Binder designs against a bacterial ribosome hibernation promoting factor

The binder covered a surface of ribosome hibernation promoting factor made up of loops and neighbouring stretches of strand and helix, where phenylalanines and a leucine lay among several lysines. All structures and outcomes here were computed, and none was measured in an experiment.

Target sequence: MNIQITSRKFKAKDSLKDYIYAEVGALDRLNDGINDIEVILSFENLKDSTKIAEIILPIPGKVLTAKENSDDFKKSVSAAVTKIEKQLSKIKTKVVDGKRSDRVERAAVSEEPPVVSPEEEEEEE

Starting binder, a 63-residue minibinder: PSKEESEFVLYQAAADIEELDKEEATSFRNILKKVDDEEFYQKYYPLIKYFLEKLEKKLEKLQ

Predicted structure:
Amino acid sequence: MNIQITSRKFKAKDSLKDYIYAEVGALDRLNDGINDIEVILSFENLKDSTKIAEIILPIPGKVLTAKENSDDFKKSVSAAVTKIEKQLSKIKTKVVDGKRSDRVERAAVSEEPPVVSPEEEEEEE
Amino acid sequence: PSKEESEFVLYQAAADIEELDKEEATSFRNILKKVDDEEFYQKYYPLIKYFLEKLEKKLEKLQ
């Protein structure tokens, strides 16, 4: 897994980079399709010291994004990671729900054609 | 110092002033003291003043 950290107009210190590597790196255990993650650090407003962390996570078939701001880059990163974790959880659920063939198979296994049989309805026309 | 260098120092101080070491704090203080572009100074004056005061206090503690 490759983590690319981009900081706009400043250089992230090693302490912040290490925090990001740890927090963002933990996402790898949630999805085998994760190869690259981009983390973008910026300021919304320098005067207010509003610090933005944006995570861009491409996976097979889609790109997940999360953008959070706070008074601290580590807080913003942690919040963005939490948001990505929720999106990854929904993708695992969608893969399970993507077994629509299972739902169709269940309908077929529940013997939809013979039980409800059009036989009665056909007689009535 | 260039406008770009001075702006970088302001952003860097905003990001991690509490984690600056003595050499970094000395460099930032010196750069901000040497800002001579009037337009840049007027734009950033409250922040320049604020960070200069913080940097001077930090350097006194590191002495």

The binder's first helix ran over target Lys9, Phe10, Lys11, Phe43 and Leu46. The following loop and second helix reached target Lys13 and Ser15, and the third helix met target Leu46 and Lys47. Each design made replacements in the binder and was compared with the template, the best design up to then.

The first design, Gln12Asn with Ala14Ser and Glu19Phe, was predicted to bind worse and had no reliable pose. Gln12 had hydrogen-bonded to the backbone of target Lys11, Ala14 had rested on target Phe43, and Glu19 had hydrogen-bonded to target Ser15. Asparagine may have been too short, and phenylalanine's side chain could not replace glutamate's bond.

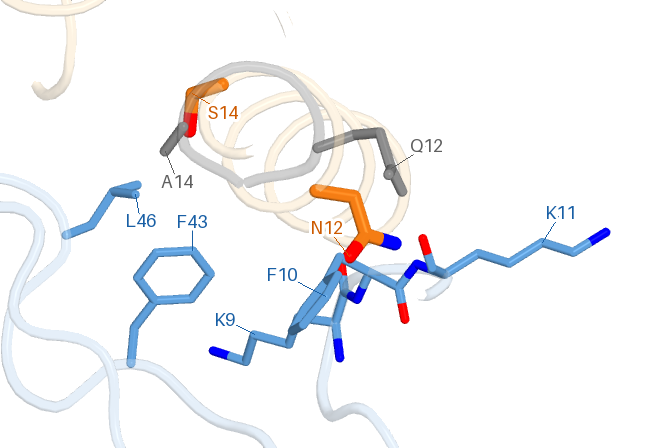
Gln12Asn and Ala14Ser overlaid on the template's pose near target Phe10, Lys11 and Phe43, with old side chains gray, new ones orange and target residues blue. Only one of the repeated predictions is pictured each time, with dashes for its possible hydrogen bonds; some don't hold up in repeat predictions, and the text doesn't count them.

With Ala15Asn and Leu47Phe, computed binding went down and placement became uncertain. Ala15 had nestled against target Phe10 and Phe43, probably a poor setting for a larger, polar amide. Leu47 had lain against target Leu46 and Lys47, where a rigid ring might also have fitted badly.

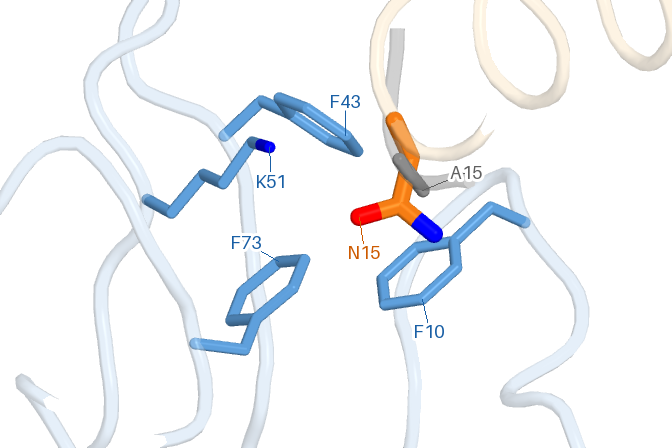
Ala15Asn beside target Phe10, Phe43 and Phe73.

Gln12Arg, Ala15Val and Glu24Asp lowered predicted affinity, leaving no dependable pose. Arginine brought positive charge near target Lys11, valine added bulk beside the target's phenylalanines, and aspartate shortened the side chain that had formed a salt bridge with target Lys13. Any of these could have contributed.

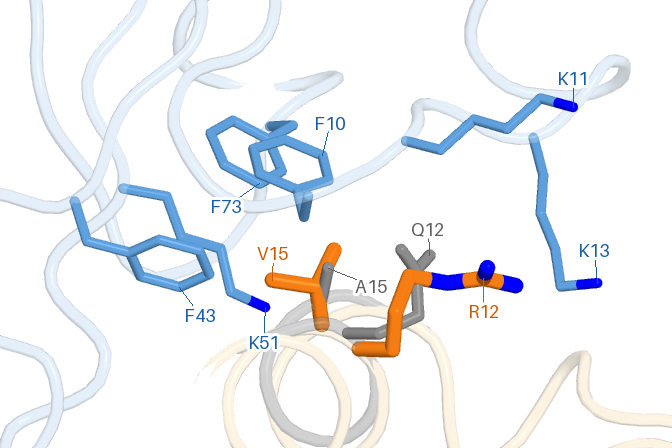
Ala15Val and Gln12Arg overlaid on the template's pose near target Phe10, Lys11 and Phe43.

The design with Phe8Met and Glu19Lys was predicted to bind worse, and its position was unresolved. Phe8 had covered target Lys9, Phe10 and Lys11 with a flat ring that methionine lacked. The new lysine may also have been repelled by target Lys13.

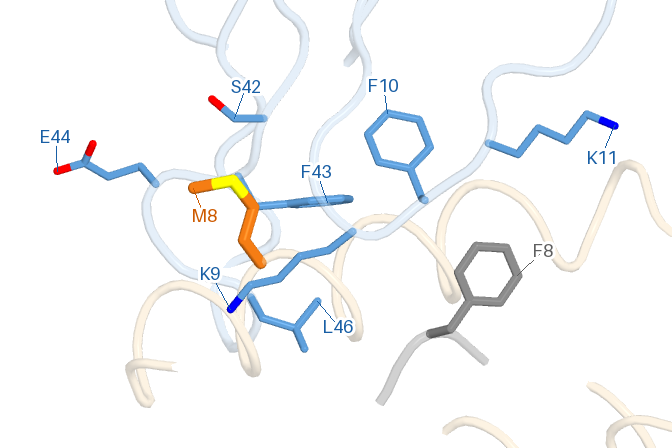
Phe8Met overlaid on the template's pose near target Lys9, Phe10 and Lys11.

Ala13Thr and Asp16Ser raised predicted affinity greatly, and this design became the template. Position 13 had no stable target contact before or after, and Ser16 lay against target Lys13 as aspartate had. Binder Glu7 gained packing with target Lys9, and binder Gln12 with target Phe10. The first helix may have settled more closely, though these contacts did not reveal which replacement mattered.

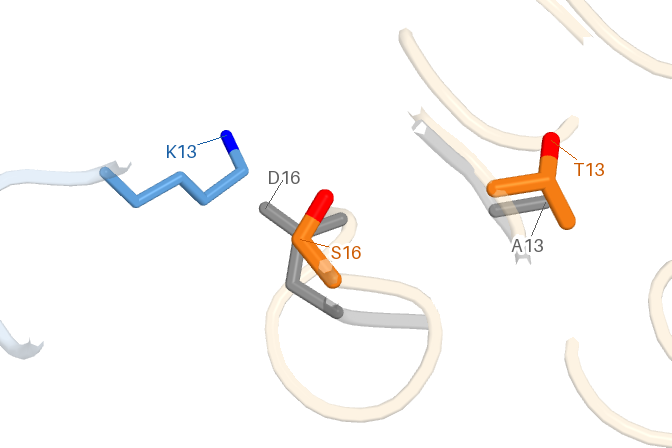
Asp16Ser and Ala13Thr with target Lys13.

Computed binding fell sharply with Glu19Asp and Glu53Lys. Glu19 had touched target Lys13 and hydrogen-bonded to target Ser15, whereas the shorter aspartate made only a backbone hydrogen bond with that lysine. Both newly gained contacts disappeared, as did binder Phe8's packing on target Phe10. Position 53 stayed off the interface, although its charge reversal may have been unfavourable near so many target lysines.

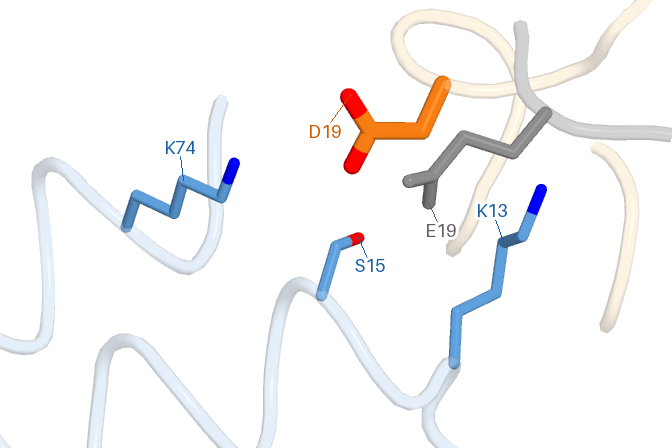
Glu19Asp near target Lys13 and Ser15.

Phe8Tyr, Ser16Tyr and Leu47Val together were predicted to bind much worse, with no trustworthy pose. Tyrosine kept a ring at position 8 but added considerable bulk at position 16, beside target Lys13. Valine may have been too short to reach target Leu46 and Lys47 as leucine had.

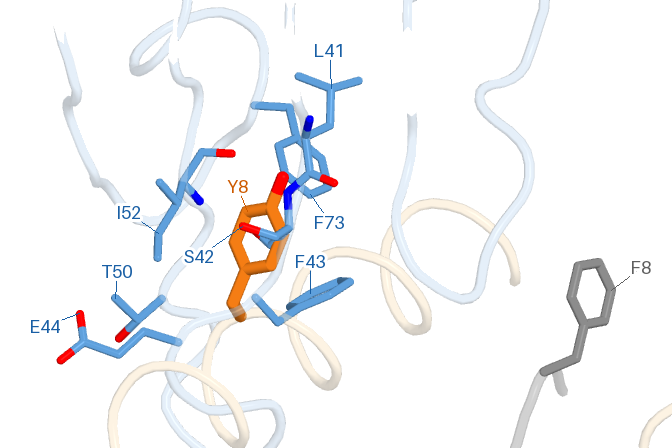
Phe8Tyr overlaid on the template's pose, with target Phe43 and Phe73 among the residues drawn.

Combining Phe8Tyr with Val9Ala and Pro46Ser gave higher predicted affinity, and all three were carried forward. Tyr8 kept the contact with target Phe10 but gave up target Lys9, while positions 9 and 46 made no lasting contact. Removing proline may have relaxed the third helix, where binder Lys43 gained a backbone hydrogen bond with target Lys47 and binder Tyr44 settled against target Leu46. Tyrosine at position 8 was evidently tolerable, which cast suspicion on its earlier companions.

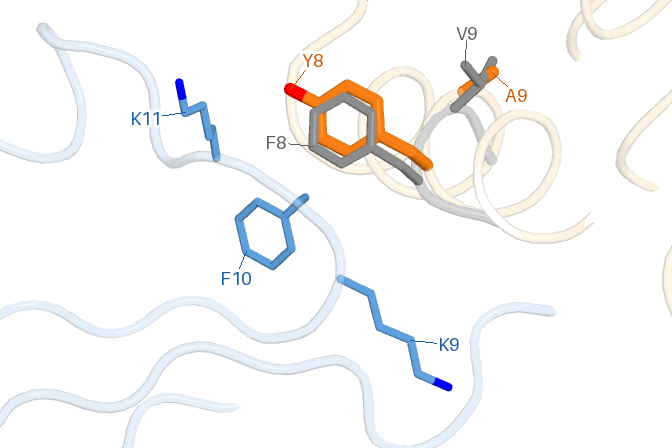
Phe8Tyr and Val9Ala near target Lys9, Phe10 and Lys11.

For Leu10Asn, Ala14Val and Glu19Gln, predicted affinity was far lower and no clear pose emerged. Leu10 had given target Leu46 a hydrophobic partner, which asparagine could hardly supply. Valine may have crowded target Phe43, and glutamine removed the charge from the side chain bonded to target Ser15.

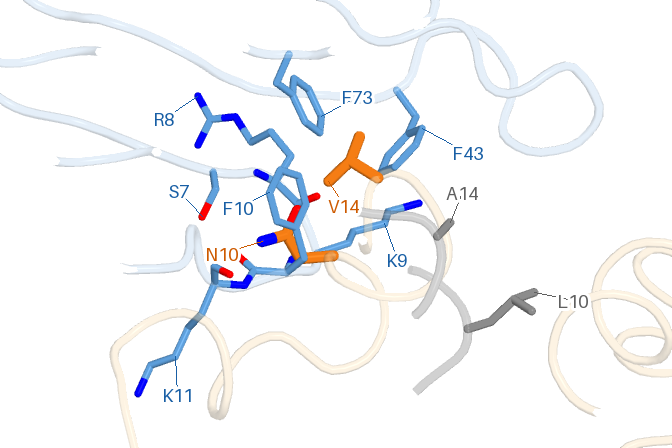
Ala14Val and Leu10Asn overlaid on the template's pose near target Phe10 and Phe43.

Ala15Ile, Leu20Gln and Lys43Tyr sent computed binding steeply down, without a credible placement. Leu20 had only grazed target Lys13, and binder Lys43 had met target Lys47 through a backbone hydrogen bond. Crowding of target Phe10 and Phe43 by isoleucine seemed the likelier cause.

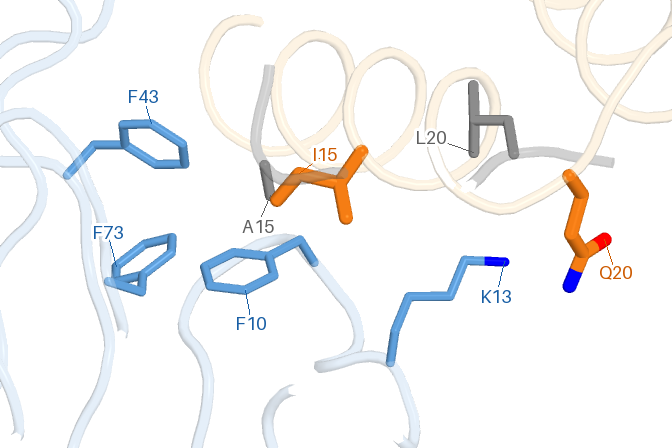
Ala15Ile and Leu20Gln overlaid on the template's pose near target Phe10, Lys13 and Phe43.

A design carrying Glu19Asp, Ser27Lys and Leu47Ile was predicted to bind worse. Asp19 kept the hydrogen bond to target Ser15 and touched target Lys13, Ile47 retained leucine's partners, and position 27 stayed clear of the target. However, binder Lys43 and Tyr44 lost their contacts, suggesting that the third helix had shifted.

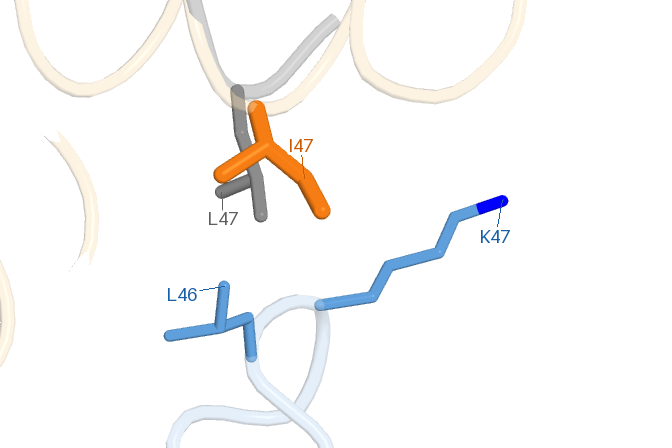
Leu47Ile against target Leu46 and Lys47.

With Leu10Asn, Ala15Gly and Leu47Tyr, computed binding dropped substantially and the pose was undetermined. Asparagine again took away a hydrophobic partner of target Leu46, and tyrosine put a bulky ring beside it. Glycine removed the methyl group facing target Phe10 and Phe43 and may have loosened the helix.

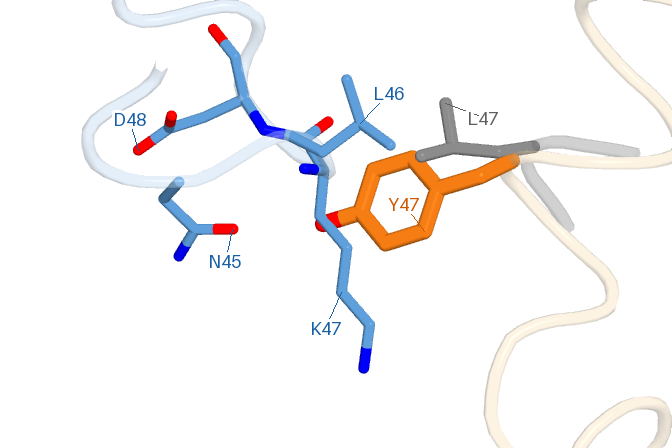
Leu47Tyr overlaid on the template's pose near target Leu46 and Lys47.

Lys34Asn and Tyr50Lys were predicted to bind better, making this the new template. Neither original residue had held a stable target contact. Asn34 made none either, and Lys50 merely brushed target Lys47, so the contacts did not explain the gain.

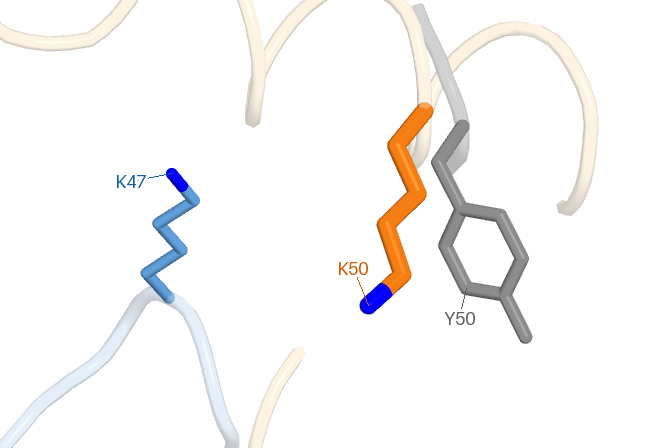
Tyr50Lys near target Lys47.

Computed binding went up with Leu20Phe, Val35Ile and Leu47Ile, which all entered the template. Phe20 skimmed target Lys13 as leucine had, position 35 remained off the interface, and Ile47 still lay against target Leu46 and Lys47. The unchanged contacts offered no explanation. Having appeared in designs with opposite outcomes, Ile47 looked acceptable but not necessarily beneficial.

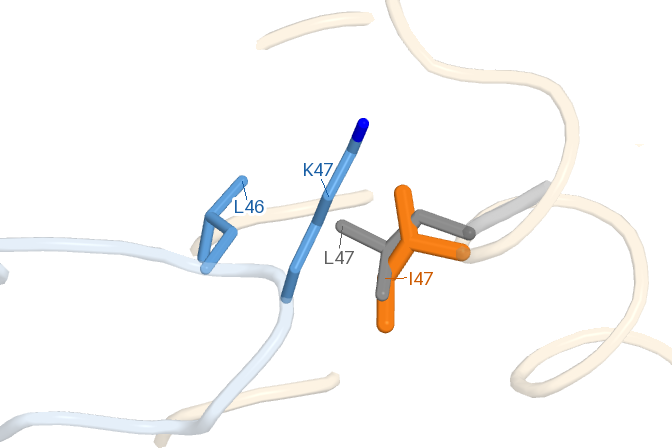
Leu47Ile beside target Leu46 and Lys47.

Predicted affinity was lower with Tyr8Met and Leu10Val. Tyr8 had rested on target Phe10, whereas methionine made only a glancing contact with target Lys9. Val10 still reached target Leu46, and binder Tyr44 regained packing there that had faded in the template. Loss of the contact between aromatic rings was the more plausible cause.

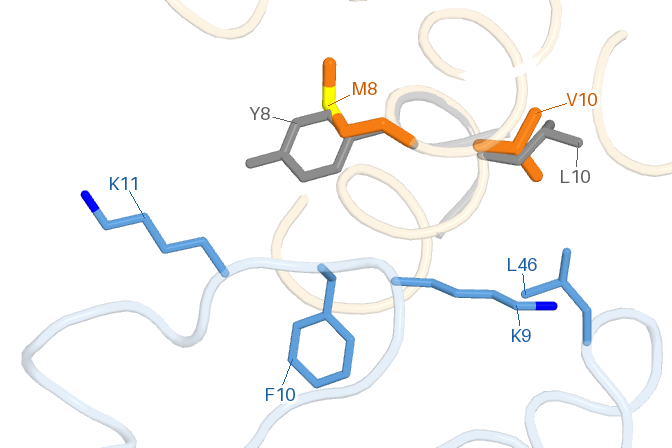
Tyr8Met and Leu10Val near target Lys9, Phe10 and Leu46.

The design with Glu19Asp and Tyr44Arg was predicted to bind far worse and could not be placed reliably. Glu19 had bonded to target Ser15, and Tyr44 had lightly touched target Leu46. The shorter acid may have shifted the binder's loop, while arginine added positive charge near target Lys47.

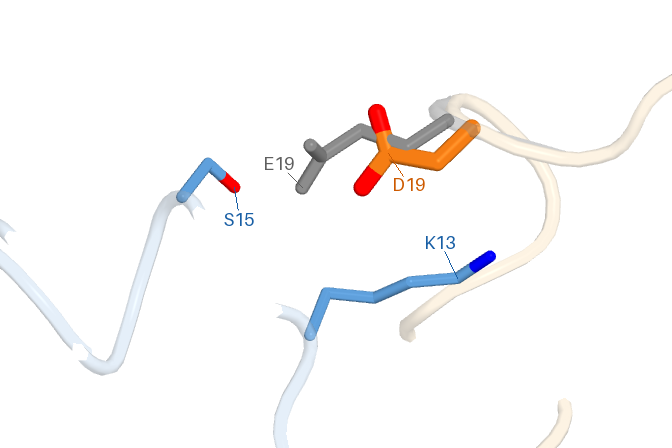
Glu19Asp overlaid on the template's pose near target Lys13 and Ser15.

The best design overall was the template completed by Leu20Phe, Val35Ile and Leu47Ile. It also carried Phe8Tyr, Val9Ala, Ala13Thr, Asp16Ser, Lys34Asn, Pro46Ser and Tyr50Lys. Its interface was modelled with confidence, and it was predicted to bind far better than the starting binder.

Final sequence: PSKEESEYALYQTAASIEEFDKEEATSFRNILKNIDDEEFYQKYYSIIKKFLEKLEKKLEKLQ

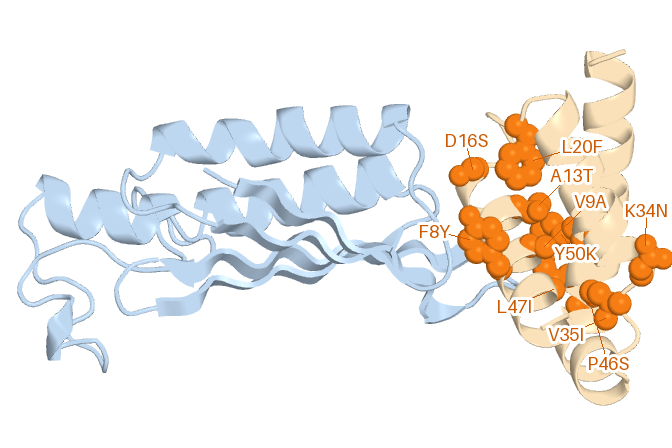
The whole final complex, with the target pale blue, the binder pale orange and side chains differing from the start shown as orange spheres.

No replacement was tested alone, so the lessons rested on patterns across designs. The predictions favoured a first helix fitted closely to the target's hydrophobic patch: an aromatic ring at binder position 8 against target Phe10, leucine at 10 against target Leu46, and alanines at 14 and 15 against target Phe43. Binder Tyr11, never varied, spanned target Lys9, Phe43 and Leu46. Leucine or isoleucine suited binder position 47, against target Leu46 and Lys47.

Around that patch, the predictions favoured binder Gln12 bonded to the backbone of target Lys11, a small serine at 16 beside target Lys13, and Glu19 bonded to target Ser15. Binder Glu24 and the untested Glu7 supplied salt bridges to target Lys13 and Lys9. Every design that replaced Ala14, Ala15 or Glu19 had lower predicted affinity, even when Glu19 became aspartate. The modelled outcomes also argued against methionine at binder position 8, a polar residue at 10, and valine or an aromatic ring at 47.